# Designing a nanobody against a Flavobacteriaceae DUF6984 family protein

Target, the DUF6984 family protein (possibly one domain of it): MEAKRDLKIEEYQLLENMLKELKEYDFNLNELKVVDMLDGGMGSLYIVNALKTREERKMNKAIIEKQFYDVDDVPISVSINIDTDGNLFELDIWRVDFNPIINFPKYP

Starting nanobody, numbered sequentially like the target: EVQLQESGGGLVQAGGSLRLSCAASGRTDSVSRYGWFRQAPGKEREFVAEIQVNTGSRYYADSVKGRFTISRDNAKNTVYLQMNSLKPEDTAVYYCAAGEKRDDGAPYWGQGTQVTVSS

Co-folded model of the target and the binder:
């Protein structure tokens, strides 16, 4: 497991802009810590929780999913997932042809 | 750790339909996405369709939108590609693929099944 770190600016912006489309969730993105996931260069992030380890947490559902496009027009799927306690769990990024992303997705 | 076996390929006339199946076995509980790809002779393998396991969201290449449908039967651990309104340019070897979240990103591939569309 990679070391935890702060969000990069582009990661914060993607999360913030996607979450703004949701009216039923209100998450504080300030001071979030994340871990880069080992998913073949897709850019996915595990979102650290102060009270529970990853092993203690269980994924519940994606609360929003959007399609983006990489610079070569290949689709990238991005979803924000919560755990069973309703806390942010994962930023799931997947280029549909299973190759690594070229550029991090930017909210239009 | 994931094994994929395609079936359902064959010879079909243009305008016809064909359904491909992909049976997944092994450690499939960590698979997050299944896809179909195709490769014609002398060409690069190209994306055709993908389905996300957790959300059911489906993605298609522009060349197949409205004609092909990917679906999944959880009970049988089987992914399907329904191909309608087939054209000669759809002729290719079709491959099933599986992507795991906790892998180095390398997909698992099936052996492929030949689809030939005659005019």
């Amino acid at each position: 497991m990679e070391a935890k770190r702060d969000l990069k600016i582009e990661e914060y912006q993607l999360l913030e802009n996607m979450l703004k489309e949701l009216k039923e969730y209100d998450f504080n993105l300030n001071e979030l810590k994340v871990v880069d996931m080992l998913d073949g260069g897709m850019g996915s992030l595990y979102i650290v929780n102060a009270l529970k380890t990853r092993e203690e947490r269980k994924m519940n559902k994606a609360i929003i999913e959007k399609q983006f496009y990489d610079v070569d027009d290949v689709p990238i799927s991005v979803s924000i997932n919560i755990d069973t306690d309703g806390n942010l769990f994962e930023l799931d990024i997947w280029r549909v042809d299973f190759n690594p992303i070229i550029n991090f997705p930017k909210y239009p | 750790e994931v094994q994929l076996q395609e079936s359902g390929g064959g010879l079909v006339q243009a305008g016809g339909s064909l359904r491909l199946s992909c049976a997944a076995s092994g450690r499939t509980d960590s698979v997050s996405r299944y896809g179909w790809f195709r490769q014609a002779p002398g060409k690069e393998r190209e994306f055709v369709a993908e389905i996300q396991v957790n959300t059911g969201s489906r993605y298609y290449a522009d060349s197949v939108k409205g004609r092909f449908t990917i679906s999944r039967d959880n009970a049988k651990n089987t992914v399907y590609l329904q191909m309608n309104s087939l054209k000669p340019e759809d002729t290719a070897v079709y491959y099933c693929a599986a992507g795991e979240k906790r892998d180095d990103g390398a997909p698992y591939w099936g052996q492929g099944t030949q689809v030939t569309v005659s005019s």

Nothing here is measured; every structure and every effect on binding is predicted.

## CDR2 and the target's strands

Trial 1. Is the binder swap pair Y59L+P107R tolerated without loss of affinity? Prediction: no, affinity falls sharply. In CDR2, Y59 hydrogen-bonds to target E65 and S77 and rests against target Q67, S77 and V96. In CDR3, P107 lies on target F98. The variant cannot be placed reliably on the target. Leucine lacks tyrosine's hydroxyl, and arginine brings charge to a nonpolar contact, so either could be responsible.

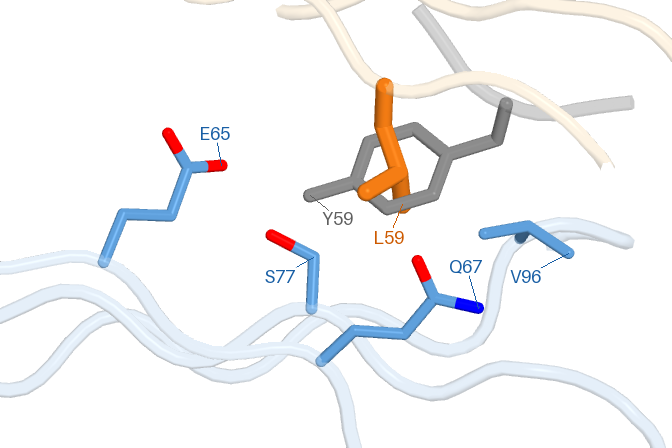
Y59L near target E65, Q67, S77 and V96, with the old side chain gray, the new one orange and target residues blue. These views use one predicted model apiece and draw its polar contacts as dashes; the discussion ignores those that don't recur across predictions.

Trial 2. Does Q52N improve, impair or maintain binding? Prediction: it likely improves binding. This CDR2 amide trades a hydrogen bond to target S77 for one to target E65, whose charged carboxylate may be the stronger partner. Q52N enters the best design so far.

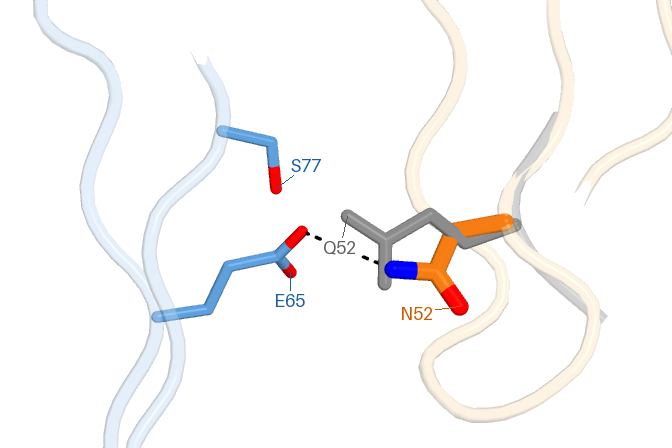
Q52N beside target E65 and S77.

Trial 3. Would you say N52K+R102Y pushes affinity up or down? Prediction: up. K52 replaces the hydrogen bond to target E65 with salt bridges to target E65 and D92, and hydrogen-bonds to target S79. In CDR3, R102 only grazes target L38, whereas Y102 settles against target M37 and E90 and hydrogen-bonds to the latter. Binder D104 also gains a backbone hydrogen bond with target G40. Both new side chains plausibly help, and both are carried forward.

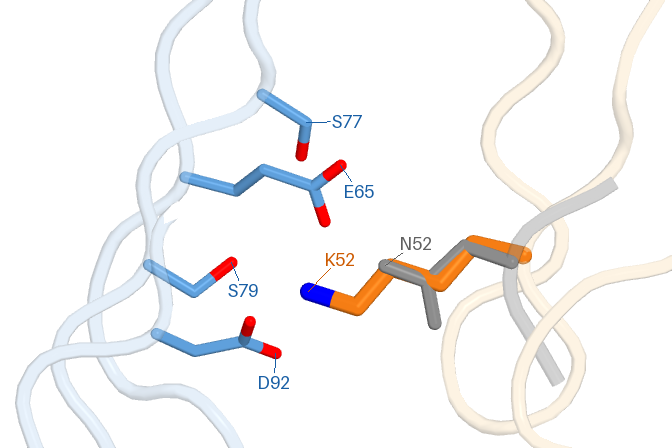
N52K among target E65, S77, S79 and D92.

Trial 4. Is E50D+D104N an upgrade or a downgrade for binding? Prediction: a downgrade. In CDR2, the shorter D50 still touches target V96 but lacks E50's hydrogen bond to target W94. N104 adds a backbone bond with target L38, while nearby binder K101 loses its salt bridge to target D39 and hydrogen bond to target S44. These losses may outweigh the gains.

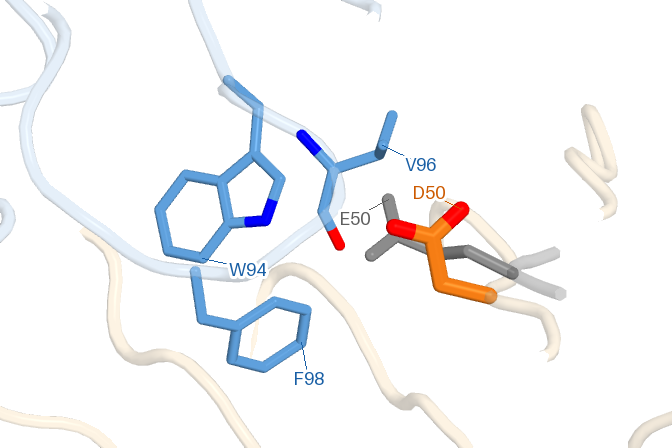
E50D near target W94, V96 and F98.

Trial 5. Can the binder take Y59S without losing affinity? Prediction: no, the loss is large. No dependable bound arrangement emerges. Serine keeps a hydroxyl, but it is probably too short to reach target E65 and S77, and it has no ring to cover target Q67 and V96. Because this swap comes alone, it shows how much the model relies on the tyrosine.

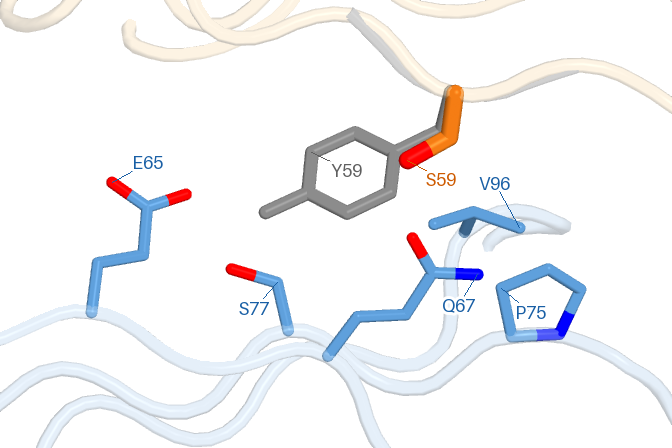
Y59S, overlaid on the earlier design's pose, with target E65, Q67, P75, S77 and V96.

Trial 6. What is your estimate for S57K: better, worse or unchanged binding? Prediction: likely much worse. S57 in CDR2 hydrogen-bonds to target E65. Lysine might seem a natural partner for that acid, yet it only leans against it, and binder Y102 loses its hydrogen bond to target E90. With binder K52 already paired to E65, a small donor probably fits better than another long cation.

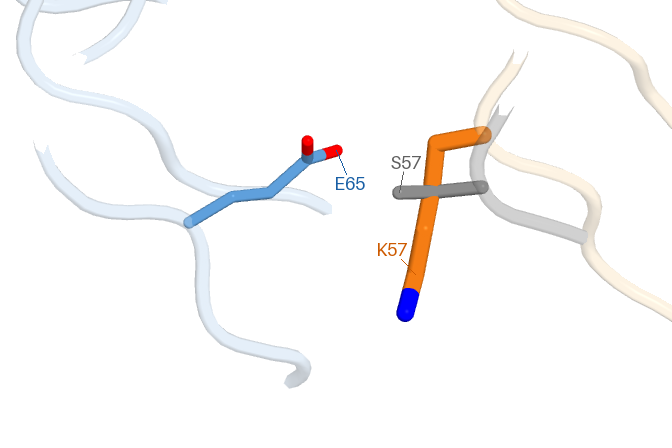
S57K next to target E65.

Trial 7. Which way does K52N+N54W move affinity? Prediction: down. In CDR2, W54 makes firm contact with target M59, which N54 only brushes. However, N52 gives up lysine's salt bridges to target E65 and D92 and its hydrogen bond to target S79. The added nonpolar contact apparently cannot compensate, though tryptophan may carry a cost of its own.

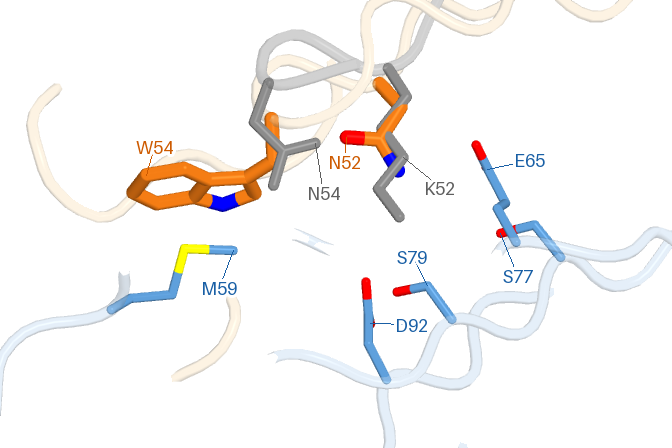
K52N+N54W with target M59, E65, S77, S79 and D92.

## CDR3 and its neighbors around target D39 and W94

Trial 8. For binding, is D103F+P107I a step up or a step down? Prediction: a step down. D103 skims target L38 and D39, while F103 instead meets M1 at the start of the target chain. I107 preserves proline's contact with target F98. Binder K101 loses contacts with target D39, I93 and W94, suggesting that the bulkier pair disturbs how CDR3 sits.

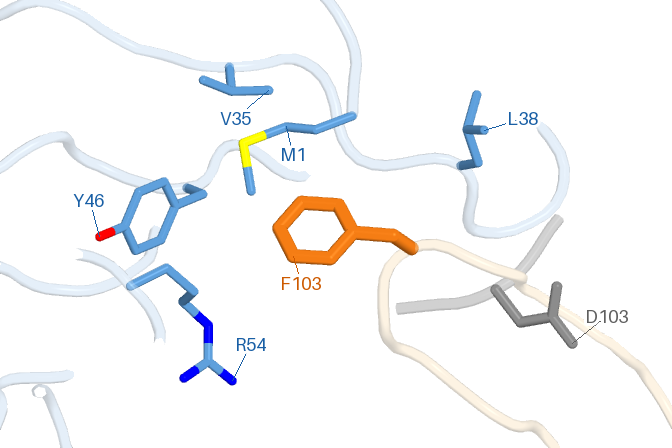
D103F, with the old binder overlaid on the new pose, near target M1, V35, L38, Y46 and R54.

Trial 9. Does affinity withstand R33I+G99E? Prediction: no, it drops steeply. R33 in CDR1 forms a salt bridge with target D92 and lies against target W94, and G99 in CDR3 sits at the edge of target W94 and F98. The variant has no convincing placement. Removing a cation and adding an acid both look unsuited to this acidic, aromatic patch, but their effects cannot be separated.

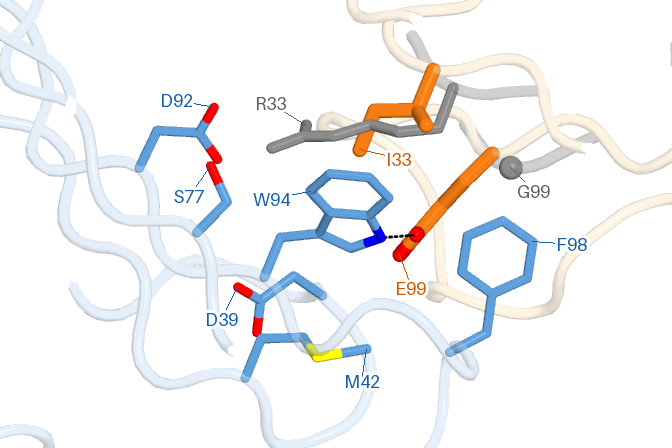
R33I+G99E near target D39, M42, S77, D92, W94 and F98.

Trial 10. Would E50Q+G105S strengthen, weaken or preserve binding? Prediction: it likely weakens binding greatly. Q50 stays against target V96 and hydrogen-bonds to its backbone instead of to target W94. G105 lightly touches target D39, G40 and F98, whereas S105 holds no lasting contact. Binder T55 also loses its hydrogen bond to target E65. These modest shifts do not readily explain so large an effect.

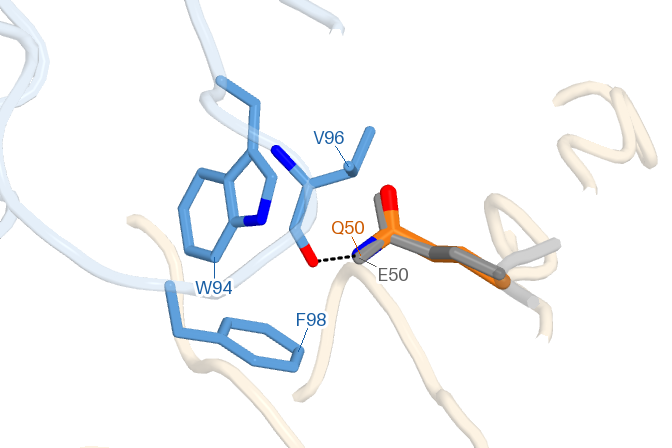
E50Q beside target W94, V96 and F98.

Trial 11. In your view, does Y59G+Y102I raise or lower affinity? Prediction: it lowers affinity severely. The model finds no trustworthy complex. Glycine removes the side chain spanning target E65, Q67, S77 and V96, and isoleucine cannot reproduce Y102's hydrogen bond to target E90. Judging from Y59S, losing Y59 could be enough.

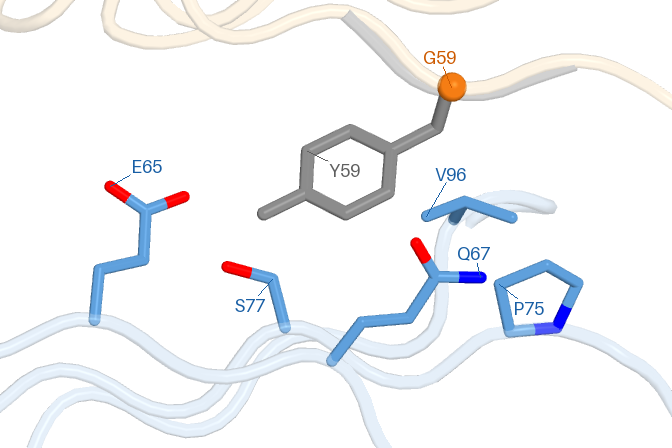
Y59G, superposed on the earlier design's pose, with target E65, Q67, P75, S77 and V96.

Trial 12. Is the D103G+G105R variant an upgrade or a downgrade? Prediction: an upgrade. Where G105 makes only glancing contact, R105 lies along target D39, M42 and W94, forms salt bridges with target D39 and D92, and hydrogen-bonds to target S44 and the backbone of target I93. G103, like D103, scarcely engages the target.

Nearby binder residues adjust: R33 and K52 give up their salt bridges to target D92, R33 bonds to target S77, and K101 pairs with target E90. Arginine seems the main contributor, although removing an acid near target D39 may also help. Both swaps join the best design so far.

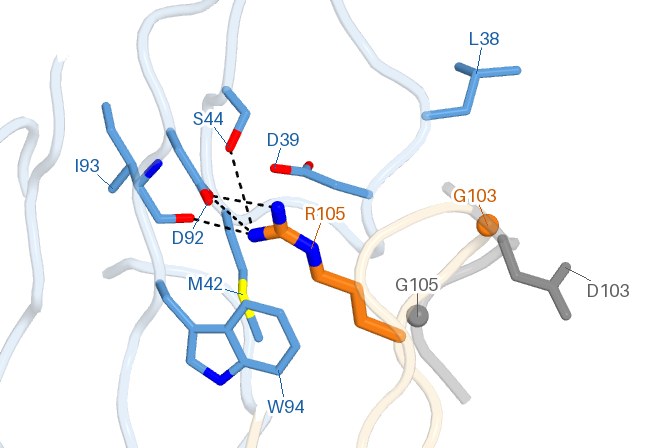
D103G+G105R among target L38, D39, M42, S44, D92, I93 and W94.

Trial 13. Is G99A tolerated with affinity intact? Prediction: no, affinity declines. The added methyl makes closer contact with target W94 and F98, but the surroundings rearrange. Binder R33 and K52 regain target D92, while binder K101 loses target E90 and binder D104 loses its backbone bond with target G40. Glycine's small size or flexibility may let the loop seat properly.

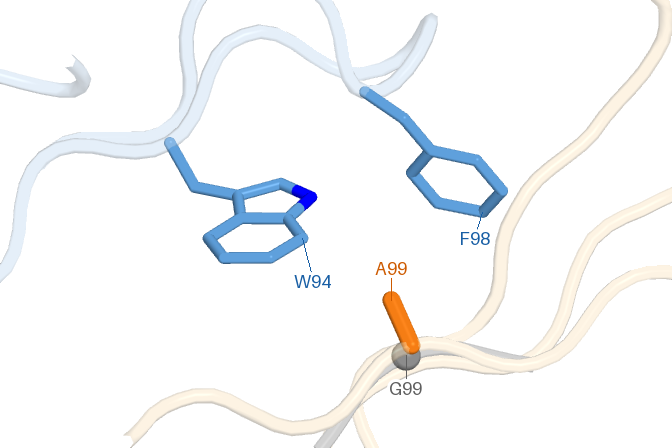
G99A against target W94 and F98.

## Across the strands and the aromatic patch

Trial 14. Should Y59L+Y102L improve, impair or maintain binding? Prediction: it likely impairs binding heavily. L59 retains only the contact with target Q67, without the hydrogen bonds to target E65 and S77. L102 hovers near target M37, L38 and D39 and no longer bonds to target E90. Nonpolar bulk seems a poor substitute for tyrosine's ring and hydroxyl.

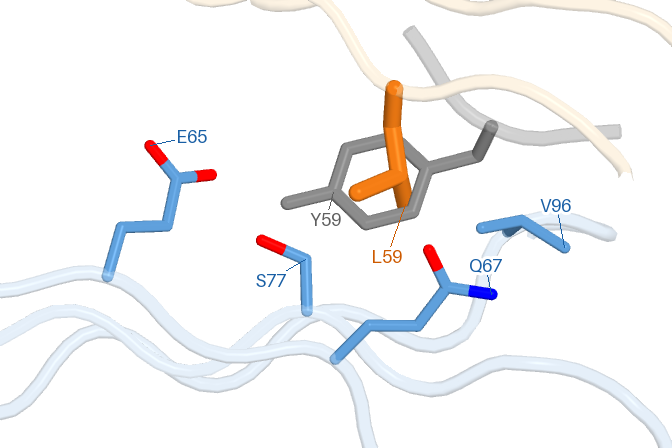
Y59L with target E65, Q67, S77 and V96.

Trial 15. Do you expect R33K+K52R to send affinity up or down? Prediction: far down. Beforehand, R33 bonds to target S77 and rests on target W94, while K52 engages target E65 and S79. Afterward, the binder has no well-defined position. Both charges are preserved, so shape and hydrogen-bond geometry probably matter at one or both sites.

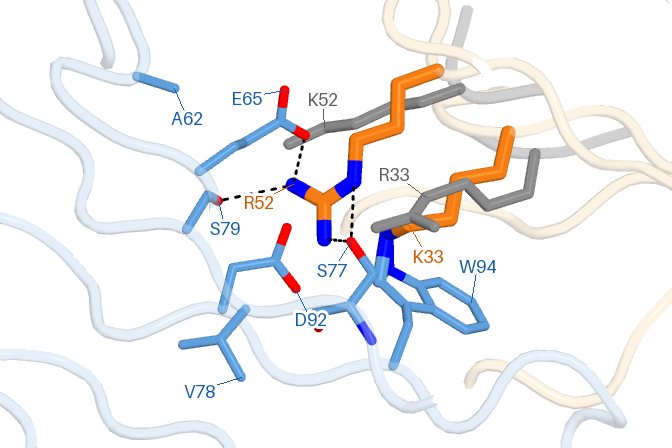
R33K+K52R near target A62, E65, S77, V78, S79, D92 and W94.

Trial 16. Does G99K upgrade or downgrade binding? Prediction: a major downgrade. Lysine presses against target W94 and F98 but finds no salt bridge. As with alanine, binder D104 loses its backbone bond with target G40, and binder Y102 also sits less closely on target E90. A longer side chain plausibly displaces the loop further.

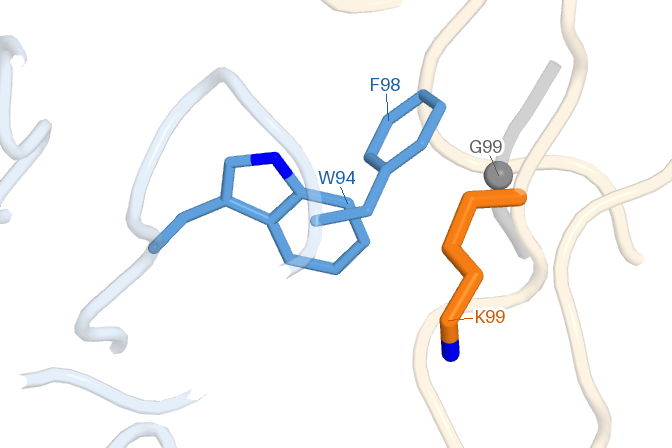
G99K beside target W94 and F98.

Trial 17. Can the design absorb E50F+E100D at no cost in affinity? Prediction: no, the cost is large. F50 extends E50's contact with target V96 to target W94 and F98. In CDR3, D100 loses E100's faint touch on W94. Binder R33 loses its bond to target S77, and framework residues F47 and K65 release target P75 and Y69. The ring may crowd the interface, though E100D could also be responsible.

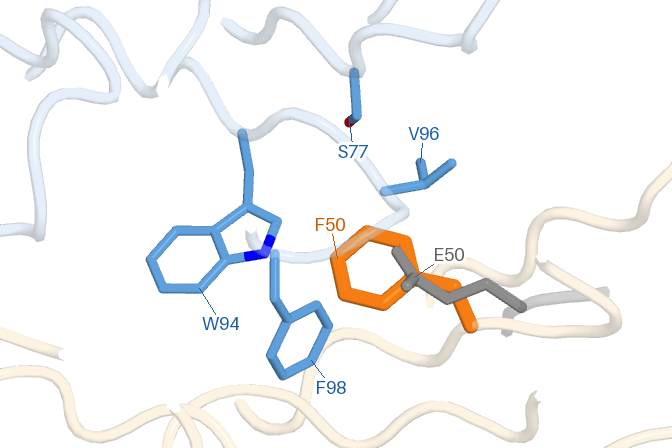
E50F among target S77, W94, V96 and F98.

Trial 18. How would you judge E100I: better, worse or the same for binding? Prediction: likely far worse. Both side chains make only marginal contact with target W94, so direct contacts do not explain the result. Binder Y102 loosens against target E90 and binder D104 loses its bond with target G40, hinting that E100 supports the shape of CDR3.

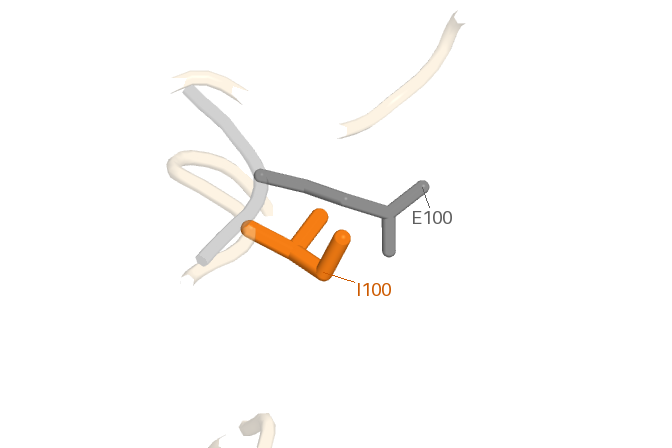
E100I, with no target residue close enough to be drawn.

## The interface as a whole

The best design comes from trial 12. It carries Q52K+R102Y+D103G+G105R, has a confidently modelled interface and is predicted to bind far better than the starting nanobody.

Final sequence: EVQLQESGGGLVQAGGSLRLSCAASGRTDSVSRYGWFRQAPGKEREFVAEIKVNTGSRYYADSVKGRFTISRDNAKNTVYLQMNSLKPEDTAVYYCAAGEKYGDRAPYWGQGTQVTVSS

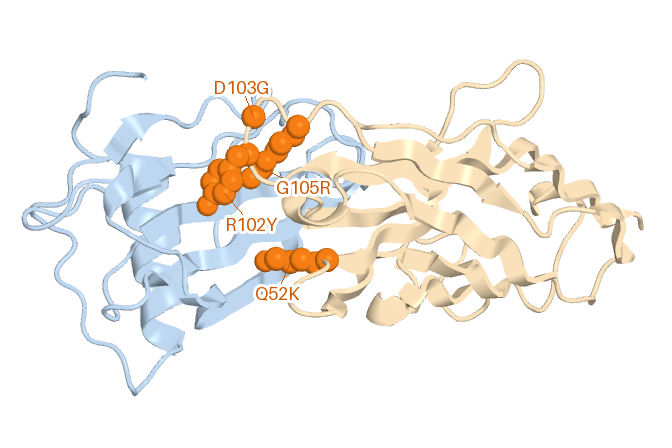
The final complex, with the target pale blue, the binder pale orange and side chains that differ from the start shown as orange spheres.

The predictions favor a binder that meets this target's acids with well-placed cations and hydroxyls. In CDR2, that means lysine at 52 for target E65 and S79, small hydrogen-bond donors at 55 and 57, and tyrosine at 59 across target E65, Q67, S77 and V96. In CDR3, it means K101 for target E90 and D92, tyrosine at 102 for target M37 and E90, and arginine at 105 between target D39, D92 and W94. The gains at 52, 102 and 105 come from paired swaps, so their individual shares are uncertain.

Binder R33 covers target W94, while binder F37, F47, E50, A97 and P107 cover the region around target V96 and F98. The predictions favor keeping these, along with G99, E100 and the accompanying glycine at 103. They argue against replacing Y59 or E100, adding a side chain at 99, putting lysine at 57, or exchanging arginine and lysine at 33 and 52. Extra nonpolar contact does not improve predicted binding when the surrounding polar network suffers.